The target is the murein DD-endopeptidase MepM from Nitrososphaerota, possibly a single domain of it, and the binder is a nanobody.

Target sequence: MSSKNSYSLPILKRLITRIDRTSSPAHVGKLKNAVDFLAPIGTPVLAAAEGVVTYVEDRYNIGGPDFSYQKFSNFIVLRHSNDEFSRYDHLNCQSSKVKVNQRVRCGEHIANVGMTGFTFVPHLHFQVFVFTGPNIWVDYVTLAISFVEDV

Starting nanobody: EVQLLESGGGEVQPGGSLRLSCAASGFTFSSYFMSWYRQAPGKQREWVSTITGDGFIRYAESVKGRFTISRDNAKNTLYLQMSSLRAEDTAVYYCAKVTPSGYGYYGATYSWGQGTLVTVKP

Predicted complex (target, then binder):
């Protein structure tokens, strides 16, 4: 199922060192449509579409290559038109520039790439999703992302 | 420490209305998703409704059009306005704070209130 909205890249194209799509072992099941953007720690993360900030977690400074680290992921969730949501994971500690209920424009600098949570290398884990049930953190499916430009 | 105190339960006739409240303390209320759940005698606890910090709302199909969730972030209070009540709505209603843990499969944890009993007479 593809996104109804078009999304811009959440990192400036020239700053991306590699884009990993469905080849990652972590991109299975409901995460199958997630996209990893490899980029150095500190790289600006941009809102992929205009929306409203739904959730912010940026307090953790811990990451590593084991599943037990996933609870320390910093992330932002935005709500967009058509009840689509975007999620931006592995953000740098205390790098959020936004707070819950804040409106953002497409391309607005919202945080920085980090290495928090369950990760092997500095990157942004990016996904677009819709809710399917009661628990927003588990009851969702990712959408095949319609990007404004070819990636 | 997180505390959630539900109130507003009671007995009603079929077709009646009740308004439930949940007073929250011990956390930044406006930053968290809040939910209502209910548990009928002998049944598992079931989801009723969720509201996000920015006001996005979801309902269980069984209550759509009859129940309205809302929050007052200034008063740290979650509400459930129930109308057109039916016998099958009889349950203990629980307020819940939903705390994320990672993304996707890796879960959320819940903090629960003590519950408030709603009885819809046959």

The site spans a set of target strands carrying T54, Y55, F75, R79, F85 and F131, together with the loop from T132 to V138 and a second loop around L31. Numbering is sequential along each chain and follows no antibody scheme. All structures and outcomes described here are model predictions, not experimental findings. Each mutant is made from and compared with the baseline, the best design up to that point.

## S31N and Y105H

Binder S31, in CDR1, only grazes target Y55 and V100, while Y105, in CDR3, rests on target L31. If S31N and Y105H are introduced, binding is predicted to improve, and both enter the baseline. N31 settles against target V100, and its neighbour Y32 against target Y55. H105 keeps the L31 contact, adds target R87 and hydrogen bonds to target D89 and Y140. A compact polar ring may suit that polar patch, but either mutation could supply the gain.

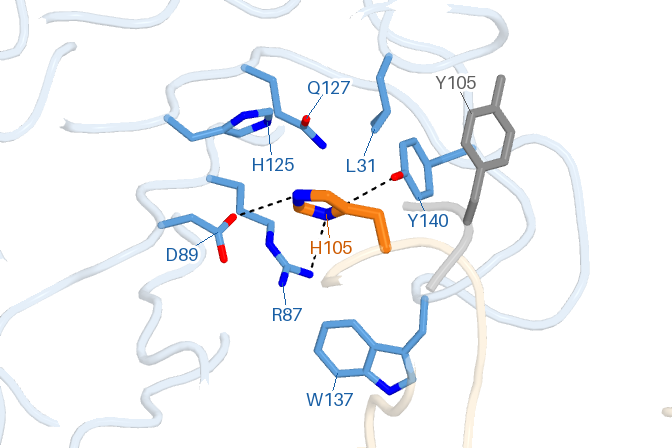
Y105H among target L31, R87, D89 and Y140, with the old binder overlaid on the new pose, the old side chain gray, the new one orange and target residues blue. Here and below, any dashes link polar atoms that lie close in one sampled model; the text counts only contacts that most of the models share.

## R58Q

Binder R58, in CDR2, lies against target F131 and hydrogen bonds to its backbone. The predicted effect of R58Q on affinity is strongly detrimental. Glutamine merely brushes target F131, G133 and I136, although binder D54 gains a contact with target N101. The shorter side chain probably cannot reach the backbone as arginine does.

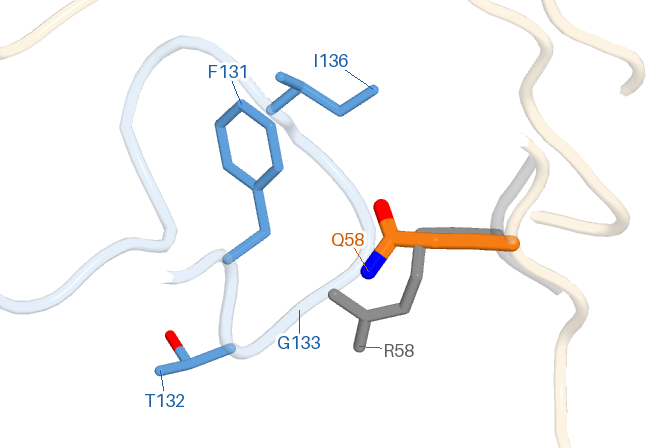
R58Q beside target F131, T132, G133 and I136.

## G107R

Binder G107, in CDR3, has marginal contact with target W137 and V138. Against the baseline, G107R is predicted to give a poorer binder. Arginine only skims V138, while binder Y103 picks up target L31, H90 and H125. These contacts do not explain the loss; the loop may need glycine's flexibility.

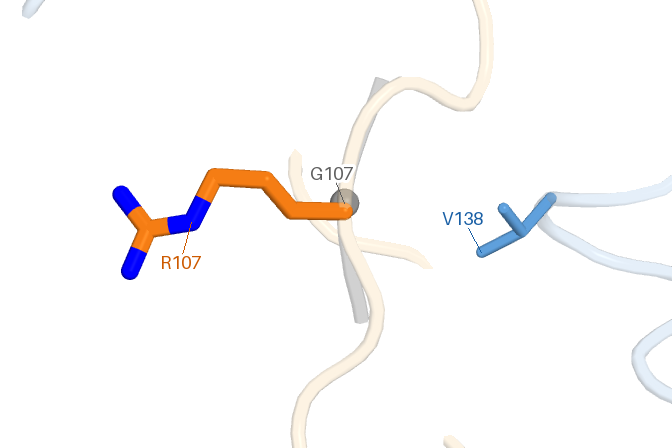
G107R near target V138.

## T52L

Binder T52, in CDR2, sits against target T54. With T52L, the predicted verdict for binding is improvement, and the mutation is carried forward. Leucine reaches target F85 and I136, and plausibly covers these hydrophobic side chains better than a small, polar threonine can. Elsewhere, binder Y103 meets target F67, and H105 gains a backbone hydrogen bond to target K30.

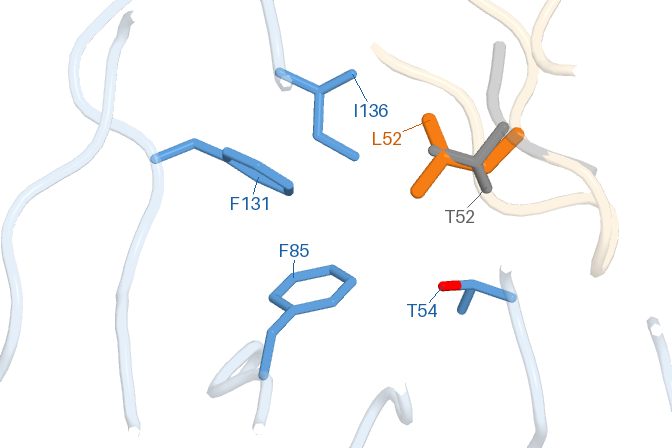
T52L among target T54, F85, F131 and I136.

## F56W and R58I

In the baseline's CDR2, F56 contacts target R79, D83 and F85, while R58 lies on target F131 and here bonds to the backbone of G133. The expected effect of F56W with R58I on affinity is severely detrimental. Tryptophan retains its predecessor's partners, adding F131 and a hydrogen bond to D83, but isoleucine makes no stable contact. Binder D54 trades its packing against target T54 for a backbone bond to N101, and the recently gained Y103 and H105 contacts disappear. Given R58Q, losing arginine is a likely cause, though the share due to F56W is unknown.

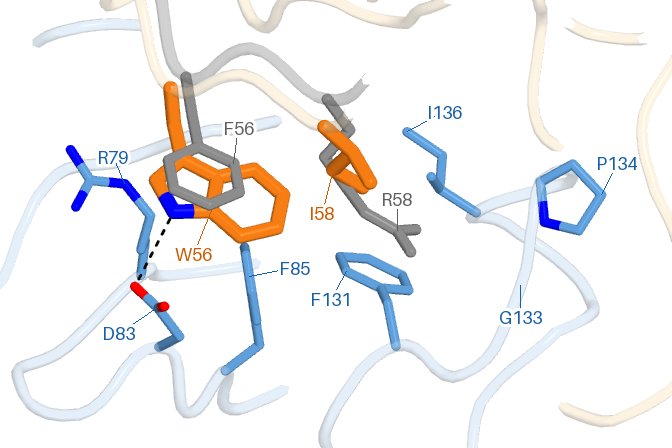
F56W and R58I with target R79, D83, F85, F131 and G133.

## G53A and H105Y

Binder G53, in CDR2, lies at the fringe of target T54, V100 and N101; binder H105 engages target K30, L31, R87 and Y140. Relative to the baseline, G53A with H105Y is predicted to bind less well. A53 and D54 both gain backbone hydrogen bonds to target N101. The restored tyrosine bonds to target K30, D89 and Y140 and touches L31, R87 and H125. Such ample contacts leave the decline unexplained, and neither mutation can be singled out.

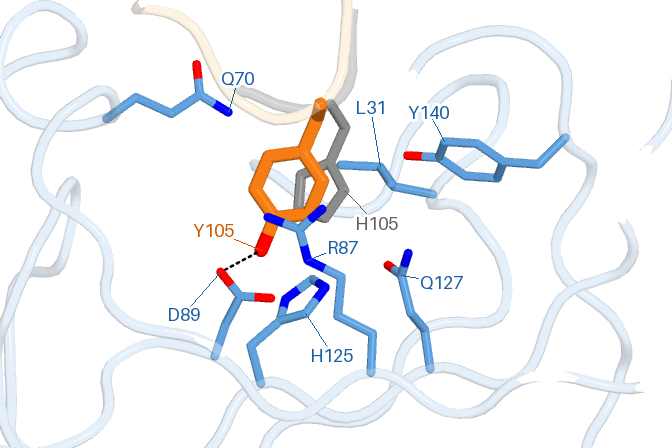
H105Y among target L31, R87, D89, H125 and Y140.

## F33A

Binder F33, in CDR1, presses against target T54, Y55, I136 and W137. If F33A is introduced, the prediction is improved binding, and this mutant becomes the baseline. Alanine has no lasting target contact, and binder Y103 leaves target F67. However, binder L52 now packs against target T54, and binder D54 hydrogen bonds to it. Removing the bulky ring may let CDR2 seat more closely, suggesting that a residue with many contacts can still be a hindrance.

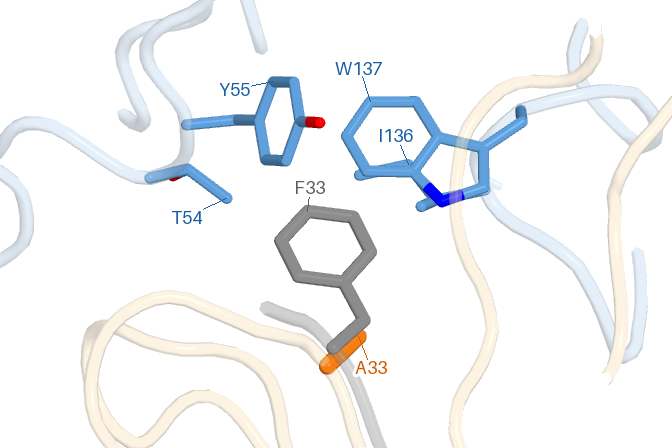
F33A facing target T54, Y55, I136 and W137.

## D54N and A108V

Binder D54 contacts target V52, hydrogen bonds to T54 and forms a salt bridge with R79; A108, in CDR3, rests on target W137. The computed effect of D54N with A108V on affinity is strongly detrimental. The mutant cannot be placed reliably on the target, so its contacts are unknown. Neutral asparagine would forfeit the salt bridge, and branched valine might crowd W137; either could be responsible.

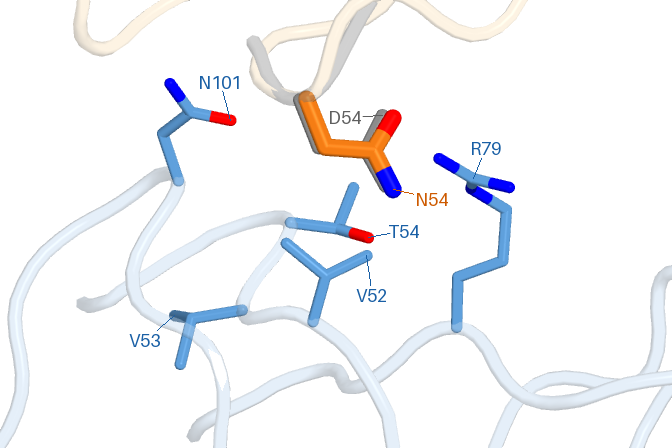
D54N, overlaid on the earlier design's pose, near target V52, T54, R79 and N101.

## R58L and P100V

Binder R58 holds the backbone of target F131, while P100, in CDR3, nestles among target Y55, F75 and W137. Against the baseline, R58L with P100V is predicted to give a far poorer binder. No dependable binding geometry emerges. Leucine's side chain cannot donate a hydrogen bond, and valine lacks proline's constraint on the backbone, but their effects cannot be separated.

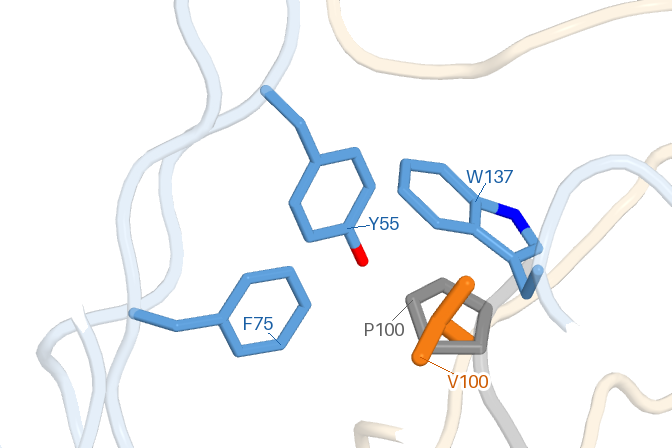
Binder P100V with target Y55, F75 and W137.

## R58W and P100F

Aromatic rings replace the same binder residues, R58 at target F131 and P100 at the target's aromatic cluster. If R58W and P100F are introduced, the predicted verdict for binding is severe impairment. The model again leaves the nanobody's placement uncertain. Loss of arginine's hydrogen bond and crowding by phenylalanine are both plausible causes.

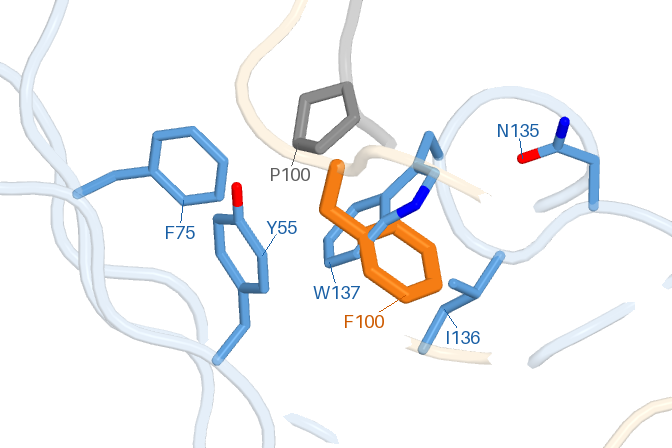
P100F, overlaid on the earlier design's pose, among target Y55, F75, I136 and W137.

## R58W

Here binder R58, with its packing and backbone bond at target F131, is mutated alone. The modelled effect of R58W on affinity is strongly detrimental. Tryptophan lies against target F131 and I136, but the backbone bond is gone, as is the hydrogen bond from binder D54 to target T54. R58W thus suffices for a large predicted loss without P100F, and hydrophobic contact seems a poor substitute for arginine's polar tip.

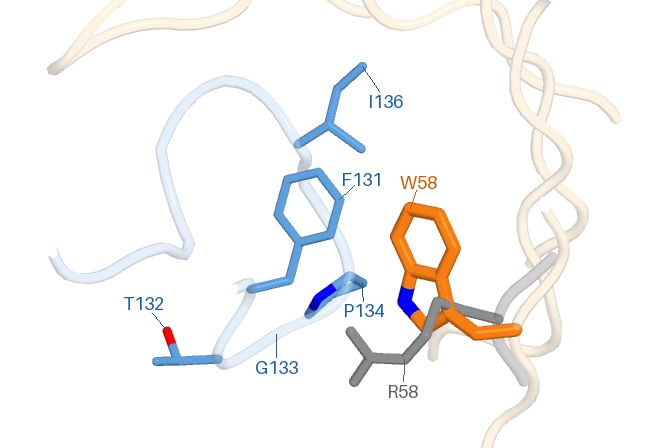
R58W beside target F131, G133, P134 and I136.

## R58Q with L52 and A33 in place

In the baseline, which now carries T52L and F33A, R58 still grips the backbone of target F131. Against it, R58Q is predicted to leave a much poorer binder. Glutamine this time packs against F131 but makes no hydrogen bond to it, and binder D54 exchanges its hold on target T54 for a backbone bond to N101. Packing at F131 is apparently insufficient without arginine's reach or charge.

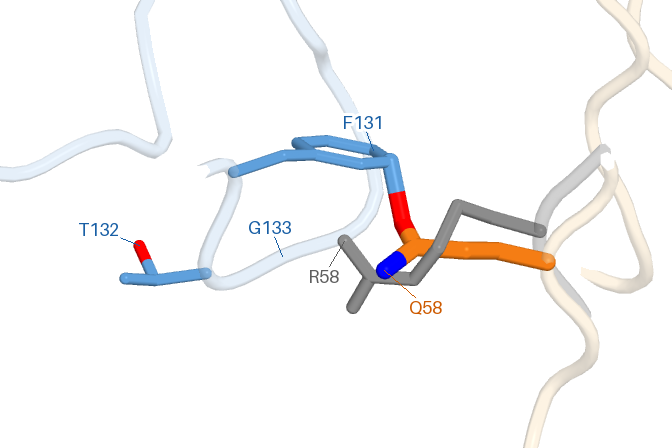
R58Q beside target F131, T132 and G133.

## G53R

Binder G53 approaches target T54, V100 and N101 only lightly. If G53R is introduced, binding is expected to be greatly impaired. The model finds no convincing arrangement for the complex. A long, charged side chain probably has too little room here and could displace binder L52 and D54 on either side.

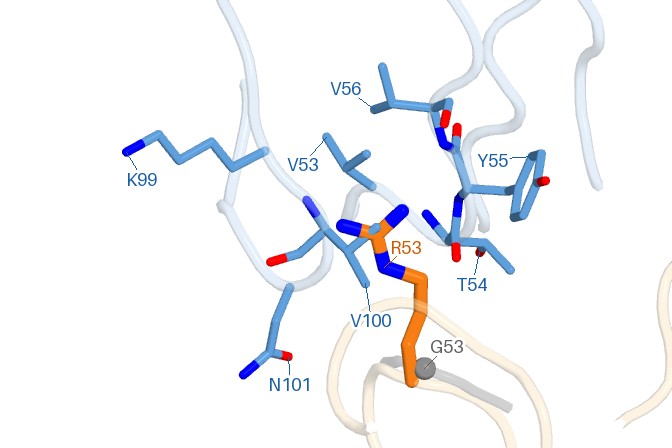
G53R, overlaid on the earlier design's pose, near target T54, Y55, K99, V100 and N101.

## P100L

Binder P100 fits against the rings of target Y55, F75 and W137. The predicted effect of P100L on affinity is strongly detrimental. Leucine touches the same rings, but the nanobody shifts. Binder T50 and R58 gain target I136, and L52 moves from target T54 to W137, while N31 loses target V100 and R58 its packing against target F131. The larger residue seems to be accommodated at the expense of the wider interface.

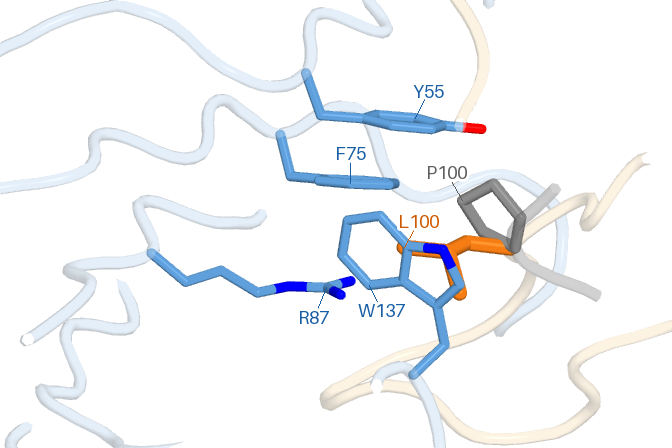
P100L among target Y55, F75, R87 and W137.

## P100M

Flexible methionine replaces binder P100 at the same aromatic cluster. Compared with the baseline, P100M is predicted to make a far weaker binder. Methionine keeps target F75 and extends to R87 but gives up Y55 and W137, and binder R58 no longer packs against target F131. Proline's compact, rigid ring probably matters more than hydrophobicity alone.

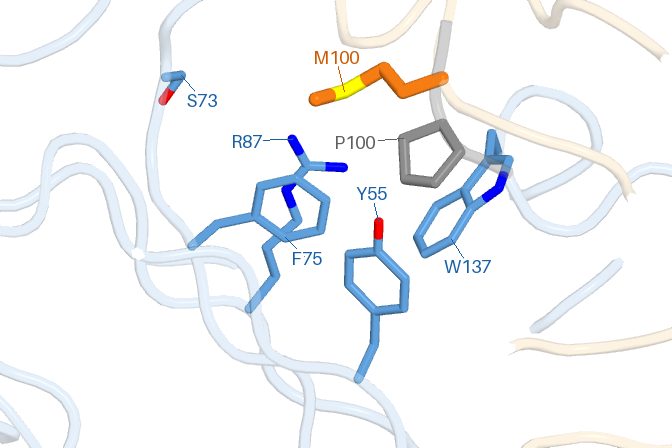
P100M among target Y55, F75, R87 and W137.

## F56N

Binder F56 spans target R79, D83, F85 and F131. With F56N, the computed verdict for binding is severe impairment. No trustworthy pose is available to inspect, but a small amide is unlikely to replace a ring that packs against both aromatic residues and the stems of charged ones.

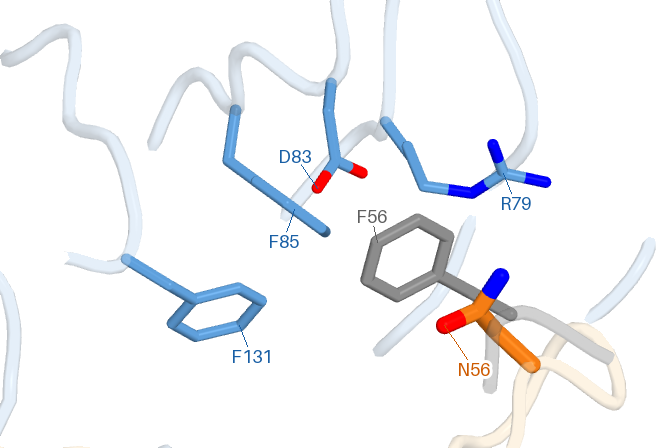
F56N with target R79, D83, F85 and F131.

## Y103W

Binder Y103, in CDR3, only just reaches target Q70. Essentially no effect on affinity is expected from Y103W, and the baseline keeps tyrosine. Tryptophan makes fuller contact, with target F67 and Q70, but this probably peripheral surface seems to add little.

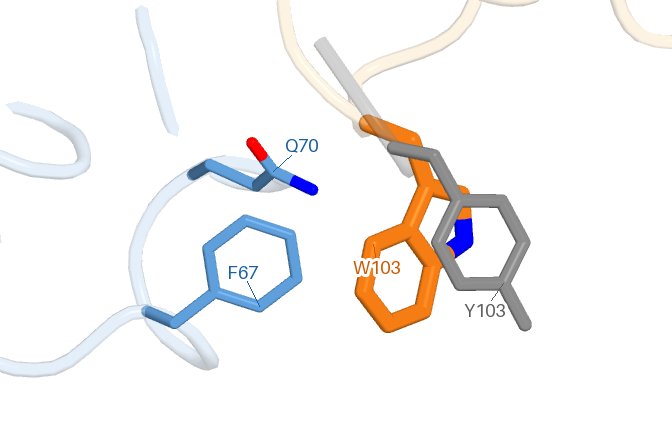
Y103W near target F67 and Q70.

## T99F

Binder T99, in CDR3, has glancing contact with target W137. Against the baseline, T99F is predicted to give a poorer binder. Phenylalanine engages W137 no better, although binder G104 gains a backbone hydrogen bond to target Q70. The contacts offer no clear cause; the ring may disturb the loop next to P100.

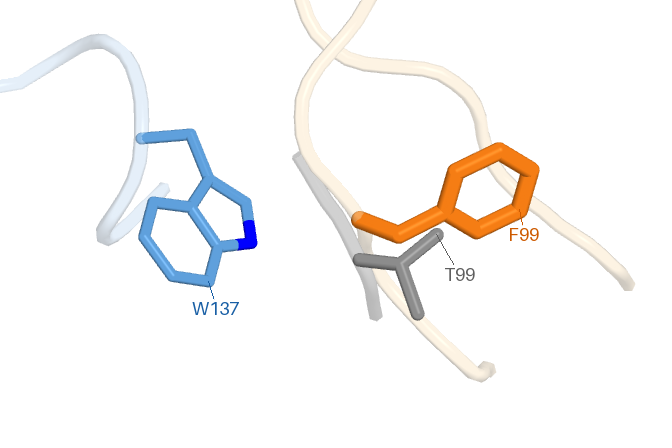
T99F near target W137.

## The preferred design and its interface

The best design of the series carries S31N, F33A, T52L and Y105H. It is predicted to bind far better than the starting nanobody, and its interface is modelled with confidence.

Final nanobody: EVQLLESGGGEVQPGGSLRLSCAASGFTFSNYAMSWYRQAPGKQREWVSTILGDGFIRYAESVKGRFTISRDNAKNTLYLQMSSLRAEDTAVYYCAKVTPSGYGHYGATYSWGQGTLVTVKP

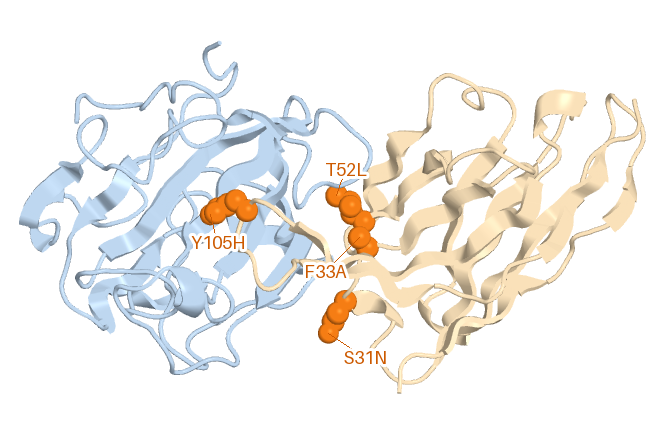
The whole final complex, with the target pale blue, the binder pale orange and the side chains that differ from the start as orange spheres.

The predictions favor a binder anchored by CDR2 and by P100 in CDR3. Position 58 calls for arginine, bonded to the target backbone at F131, and position 100 for proline, set among target Y55, F75 and W137. An aromatic ring at 56 and leucine at 52 cover the patch around target F85. Aspartate at 54 pairs with target R79, and alanine at 108 fits against target W137, although these two are only mutated together. Asparagine at 31 and histidine at 105 are likewise favored as a pair, while position 103 accepts tyrosine or tryptophan.

The predictions also favor leaving room, with alanine at binder position 33, glycine at 53 and 107, and threonine at 99. They argue against bulky side chains at those positions, against a small polar residue at 56, and against trading R58 or P100 for other side chains, even ones that touch the same target residues.